Client: The target is Copper resistance protein C from Thiothrix: MKLMKILAATLLLVSSSVFAHTSLKSSVPANNAMLDKAPTELSLTFGAKVKLVGLTVVDSKGAKVALDFKAPKDMQTSFTQKLPMLKPEMYTVAWVMMGADMHKMSGKFGFMVHGPNGAMPQSHDAMPHPH

The starting nanobody, numbered sequentially along its chain, is: QVQLQESGGGLVQAGDSLRLSCAASGRTSSSNIMGWFRQAPGKEREFVAASGSRTYVADSVKGRFTISRNNAKNTVYLQMNSLKPEDTAVYYCVATGDSYSSYSNIGDPNWYWGQGTQVTVSS

Structure prediction before any mutation:
Amino acid sequence: MKLMKILAATLLLVSSSVFAHTSLKSSVPANNAMLDKAPTELSLTFGAKVKLVGLTVVDSKGAKVALDFKAPKDMQTSFTQKLPMLKPEMYTVAWVMMGADMHKMSGKFGFMVHGPNGAMPQSHDAMPHPH
Amino acid sequence: QVQLQESGGGLVQAGDSLRLSCAASGRTSSSNIMGWFRQAPGKEREFVAASGSRTYVADSVKGRFTISRNNAKNTVYLQMNSLKPEDTAVYYCVATGDSYSSYSNIGDPNWYWGQGTQVTVSS
Repeated sequence: MKLMKILAATLLLVSSSVFAHTSLKSSVPANNAMLDKAPTELSLTFGAKVKLVGLTVVDSKGAKVALDFKAPKDMQTSFTQKLPMLKPEMYTVAWVMMGADMHKMSGKFGFMVHGPNGAMPQSHDAMPHPH
Repeated sequence: QVQLQESGGGLVQAGDSLRLSCAASGRTSSSNIMGWFRQAPGKEREFVAASGSRTYVADSVKGRFTISRNNAKNTVYLQMNSLKPEDTAVYYCVATGDSYSSYSNIGDPNWYWGQGTQVTVSS
């Protein structure tokens, strides 16, 4: 009786860890980043080695940003992708990966480019003080 | 999935003020970007203001428009002062989703849009 309860609890813990095994851990730009300069590349870091199968970038109107994306042959934890000149806009990055277990997973993150290319926002008045 | 509901639009006179509100529901985060775009007749949609890790206001409305946010209500506000006829547009609320989740639908945009609220400024 006691051994069966321990085994059941152990199985539940193992099942829980399967759900959190592989995902995007971080990106540059970070999700919800608000950037003063347009980034020149994307960087994606996963929690394990994965096959990056797809990568797309779209603006707020659904127009695709032209990428020269070629899916790497090898499984990796980290990937970089060169970007063309990005206009001030809201962007969505969509990615598709395949884990070592042959499951496909997908996700998205977004960032905003605020200023013109190479220009720095100069105003400290971006945070208004109403009194 | 994120649903956005704008309110507060209407017909006003030049020099008047309006306050727009946008409430978000569904899968949101207190650290997401929420903001406003507008589209005047015959023009492209343009950025107005955004609130996230920082606050940005477009140069064309700086000093007249202020964005603020109530995270407890998942609501963003656009205070529009000294309104001009050229501010006449449909104002759209926009918000990002919250997650790197590997279970997200690949076809879902990470940016969600409201249906818009009309602001008309007569001279």

Consultant: All structures and binding effects here are computed predictions, with no experimental measurements behind them.

Client: What does T96L do in the first round?

Consultant: It is predicted to improve binding greatly and becomes the baseline. The starting nanobody has no reliable placement on the target, whereas L96, in CDR3, rests against target N32 and G110. Leucine is longer and less polar than threonine, so it may cover the surface left open by the target's glycine.

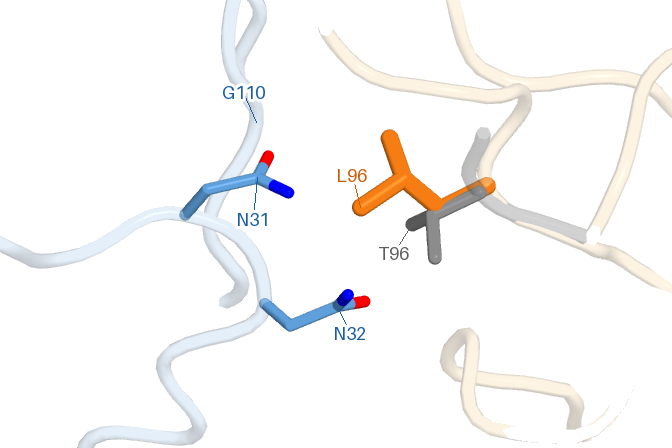
T96L beside target N31, N32 and G110, with the old side chain gray, the new one orange and target residues blue. The close-ups each come from a single predicted structure, whose polar contacts are dashed; the description keeps to bonds found in a majority of the models.

Client: How about L96T+W111Y?

Consultant: Predicted binding is far weaker, so the baseline stays. Binder W111 lies against target M90, F111 and M112 and hydrogen-bonds to the backbone of Y91. With that ring made smaller and the leucine gone, no convincing complex emerges. Undoing T96L could be enough to explain this, so W111Y cannot be judged separately.

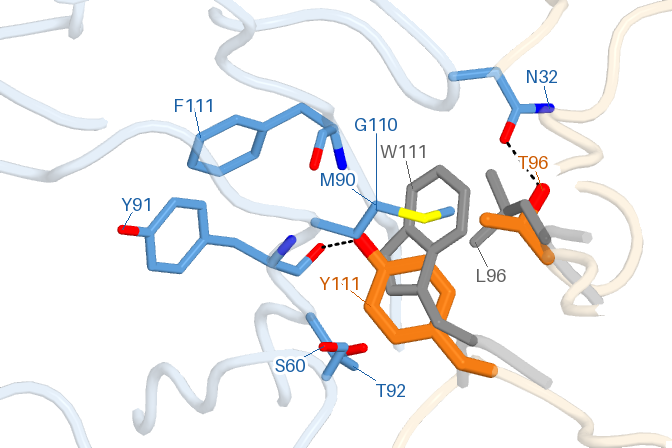
L96T+W111Y with target N32, M90, Y91, G110 and F111.

Client: And V94F?

Consultant: This mutation is predicted to improve binding and is kept. Valine at this CDR3 position reaches only target M90, while phenylalanine also reaches M112. Flexible methionine side chains fit well around aromatic rings, which plausibly explains the gain. Binder N110 also picks up contact with target K108.

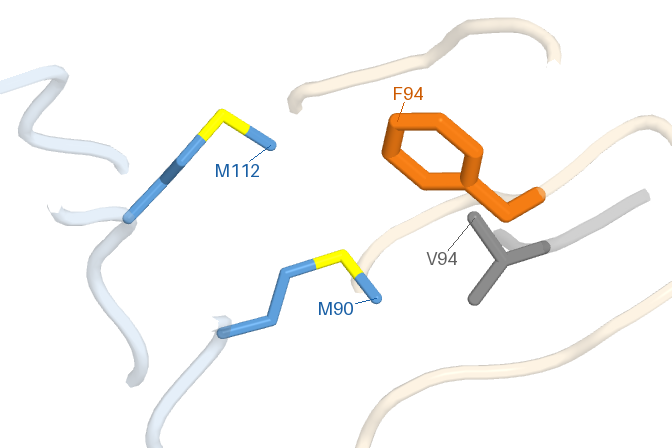
V94F next to target M90 and M112.

Client: What happens with Y56F+D108N?

Consultant: Predicted binding is stronger, and both mutations carry forward. In CDR2, F56 keeps the tyrosine's contacts with target M34, M112 and H114 but gives up its hydrogen bond to D36. Binder residue 108 makes a backbone hydrogen bond to target K108 either way.

The nanobody also shifts. Its F47, G97 and Y100 gain contacts with target M112, N32 and S26, respectively, while its F94, S99 and N105 lose interactions with target M112, N31 and K108. Neither mutation can take the credit alone.

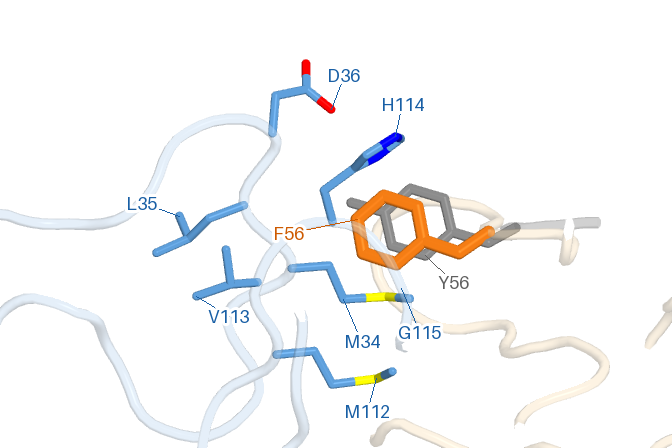
Y56F among target M34, D36, M112 and H114.

Client: What does I33G+Y103V give?

Consultant: Much weaker predicted binding, and the pair is dropped. In the baseline, CDR1 residue I33 nestles against target N32, M34 and M112, with a backbone hydrogen bond to N32, while binder Y103 pairs backbones with target S106. The variant cannot be placed reliably. Glycine removes a hydrophobic side chain and valine may disturb CDR3, but their effects cannot be separated.

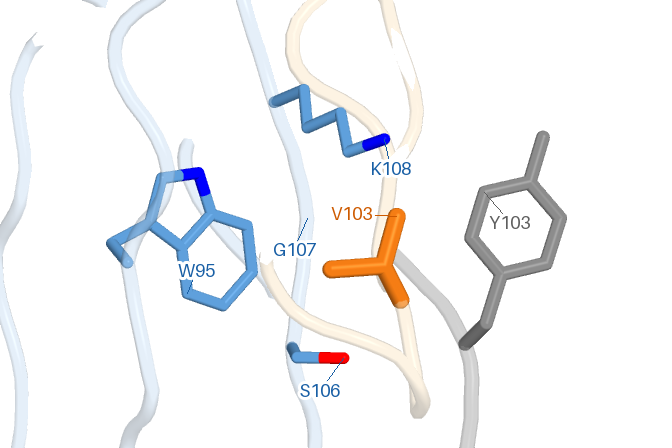
Y103V overlaid on the earlier design's pose, near target W95, S106, G107 and K108.

Client: Does D59G change anything?

Consultant: Predicted binding is about the same, so D59 stays. This CDR2 aspartate only grazes target N117, and glycine only grazes N117 and G118. There seems to be little interaction to lose.

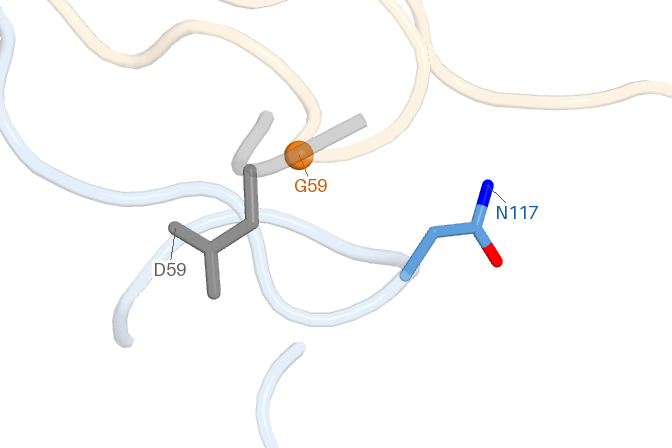
D59G near target N117.

Client: What about P109Y?

Consultant: It is predicted to improve binding and joins the baseline. The CDR3 proline has no consistent target contact. Tyrosine lies against target S60 and G62, hydrogen-bonds to the S60 backbone, and uses its own backbone to bond with target K108. Its reach and polar tip probably help, and unlike proline it has a backbone NH to donate.

The pose moves too. Binder F94 regains target M112 and binder S99 meets target N31 and F109, while binder F47 leaves M112 and binder G97 loses its hydrogen bonds to target N31 and N32.

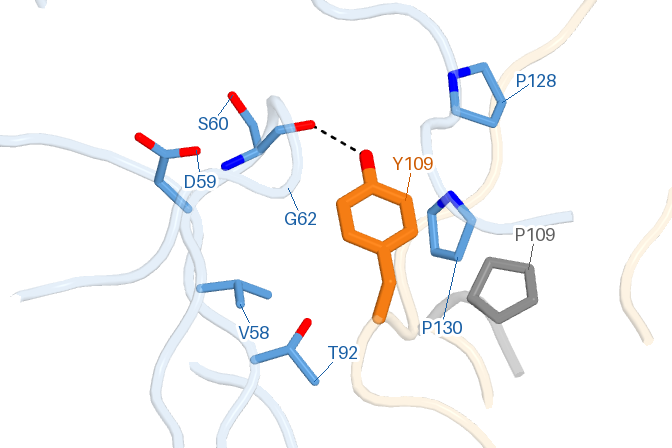
P109Y near target V58, S60, G62 and T92, with the old binder overlaid on the new pose.

Client: How does Y103F fare?

Consultant: It leaves predicted binding essentially unchanged and is not adopted. Both rings contact target H103 and M105, suggesting that the hydroxyl matters little. Phenylalanine adds target F19, while elsewhere binder R45 loses target M127.

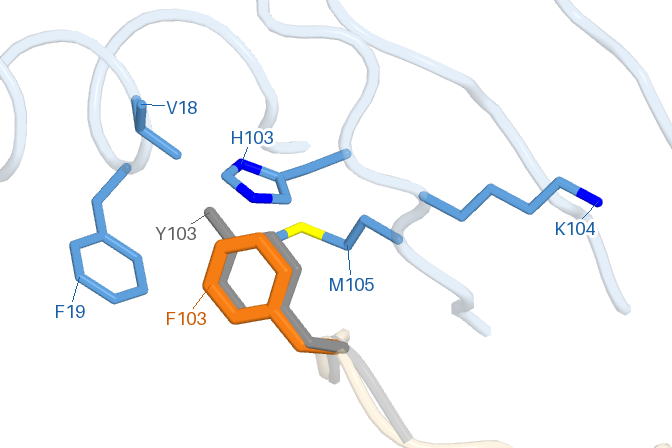
Y103F with target F19, H103 and M105.

Client: And F56N+D59W?

Consultant: The pair is predicted to impair binding, so the baseline holds. Binder N56 touches and hydrogen-bonds to target H114 but no longer covers M34 and M112. Binder W59 meets only target N117, as the aspartate does. Framework R45 and E46 also lose target M127 and Q122. Uncovering the methionines is a plausible cause, though this round does not isolate it.

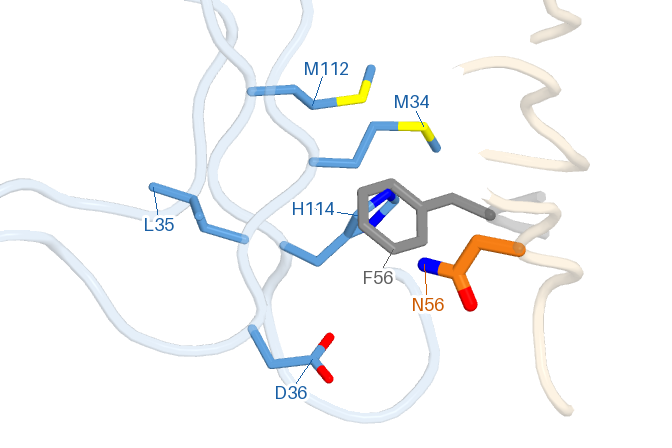
F56N beside target M34, D36, M112 and H114.

Client: What comes of G52P?

Consultant: Predicted binding is far weaker, and glycine stays. Proline turns a glancing contact with target M34 into a fuller one, and binder W111 gains target F111. However, binder E44, E46 and A50 lose their packing against target H124, Q122 and M112, respectively. Proline's rigid backbone may reshape CDR2 and unsettle the wider fit.

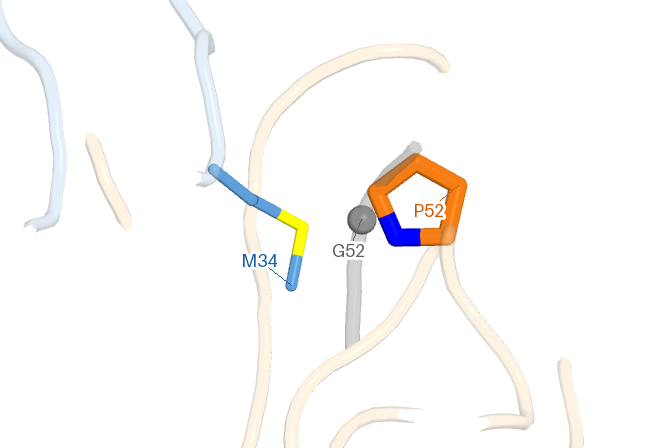
G52P next to target M34.

Client: What is the result for A50L+F94Y?

Consultant: It is predicted to impair binding severely, and neither mutation is kept. Binder A50 and F94 both touch target M112, with F94 also against M90, whereas the variant has no dependable pose. Leucine might crowd this patch, or tyrosine might bury a hydroxyl with no partner.

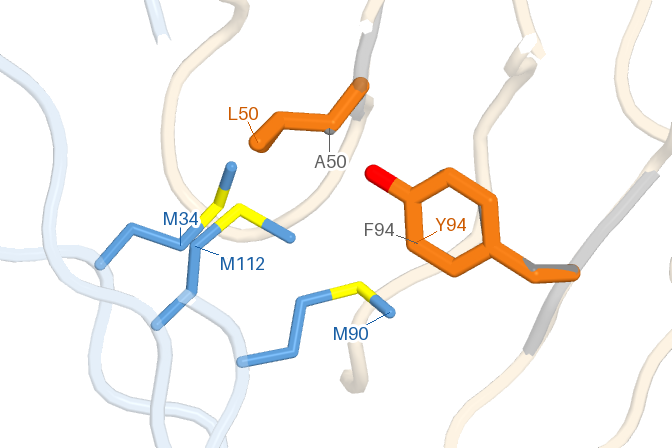
A50L+F94Y superimposed on the earlier design's pose, with target M34, M90 and M112.

Client: And the round with G52M+F56L?

Consultant: Predicted binding is much weaker here too, so the baseline stands. Binder G52 only brushes target M34, while the F56 ring spans M34, M112 and H114. Both replacements are hydrophobic, yet no trustworthy arrangement results. Methionine may lack room, or leucine may be a poor substitute for the flat ring.

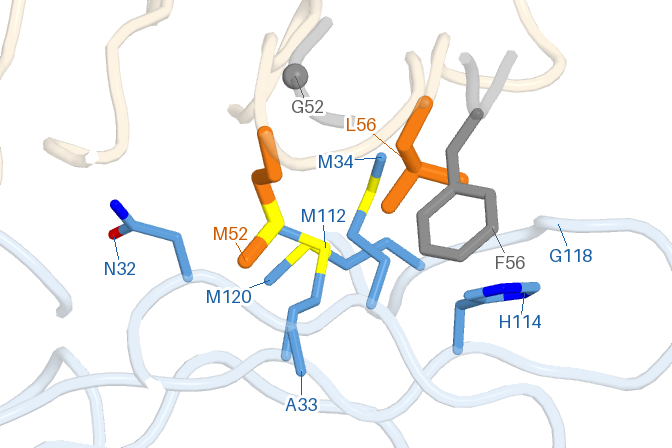
G52M+F56L around target N32, M34, M112 and H114.

Client: What does Y100F do?

Consultant: It is predicted to impair binding and is set aside. Both versions of this CDR3 residue lean on target K108 and pair with its backbone. The hydroxyl appears to matter, but the contacts do not show why.

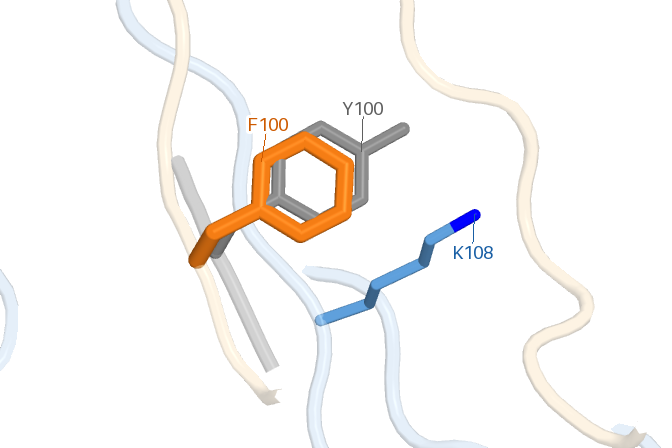
Y100F alongside target K108.

Client: What about going back with F56Y?

Consultant: Predicted binding stays about level, and F56 remains. Tyrosine keeps target M34, M112 and H114 and adds hydrogen bonds to D36 and the backbones of M34 and L35. Binder W111 also gains target F111. The new bonds may merely repay the cost of taking the hydroxyl out of water. This hints that D108N drives the earlier paired gain, although the baseline now differs.

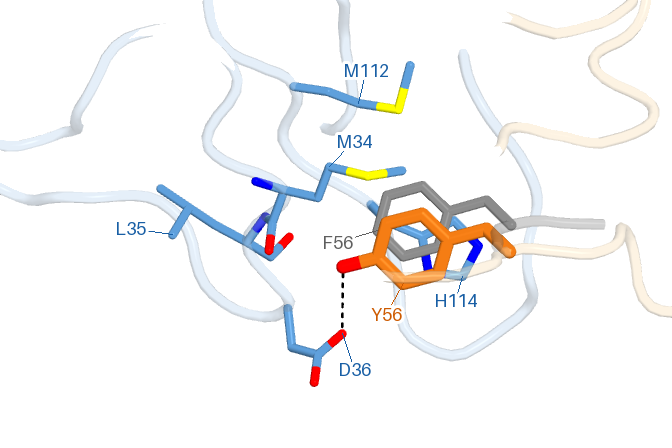
F56Y with target M34, L35, D36, M112 and H114.

Client: And S104R?

Consultant: There is no appreciable change in predicted binding, so serine stays. Either residue only skims target S106, which suggests that this CDR3 side chain lies mostly outside the interface.

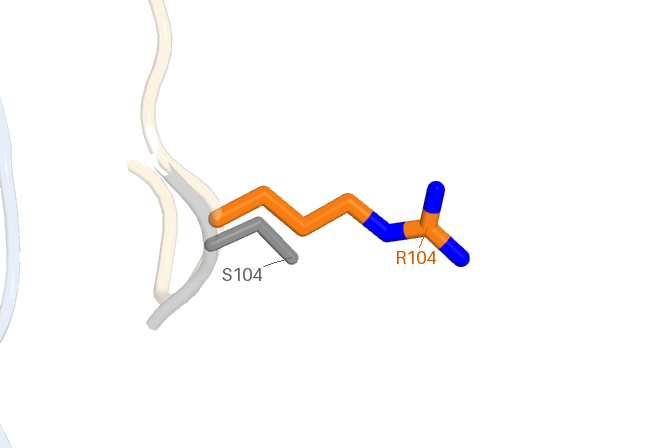
S104R, with no target residue close enough to draw.

Client: Which design is best overall?

Consultant: The one carrying Y56F+V94F+T96L+D108N+P109Y, with far stronger predicted binding than the start and a confidently modelled interface: QVQLQESGGGLVQAGDSLRLSCAASGRTSSSNIMGWFRQAPGKEREFVAASGSRTFVADSVKGRFTISRNNAKNTVYLQMNSLKPEDTAVYYCFALGDSYSSYSNIGNYNWYWGQGTQVTVSS

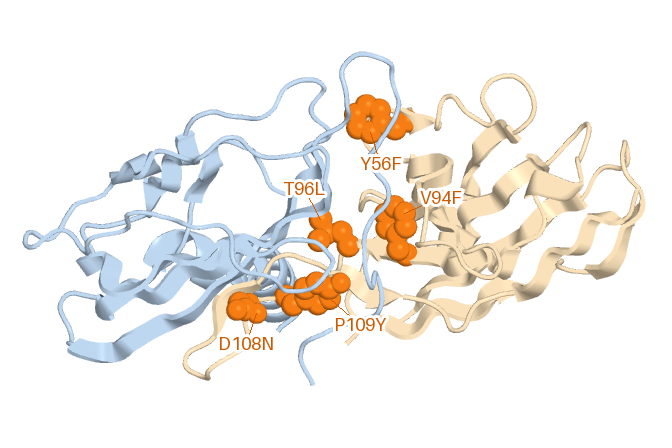
The whole final complex, with the target pale blue, the binder pale orange and side chains that differ from the start as orange spheres.

Client: So what does this target want from a binder?

Consultant: The predictions favor hydrophobic cover for target M34, M90 and M112, supplied by binder I33, A50, F56, F94 and W111. The clearest single gains come from CDR3: leucine at 96 against target N32 and G110, phenylalanine at 94 across M90 and M112, and tyrosine at 109 reaching S60 and G62. Backbone hydrogen bonds also tie this loop to target S106 and K108.

On the binder, either phenylalanine or tyrosine suits 56 and 103, while tyrosine is preferred at 100. N108 is supported only as part of a pair, and D59G and S104R make little difference. The predictions argue against proline at 52. Less certainly, because those mutations come in pairs, they also discourage shrinking I33, Y103 or W111, removing the ring at 56, adding bulk at 50 or 52, and putting a hydroxyl on F94.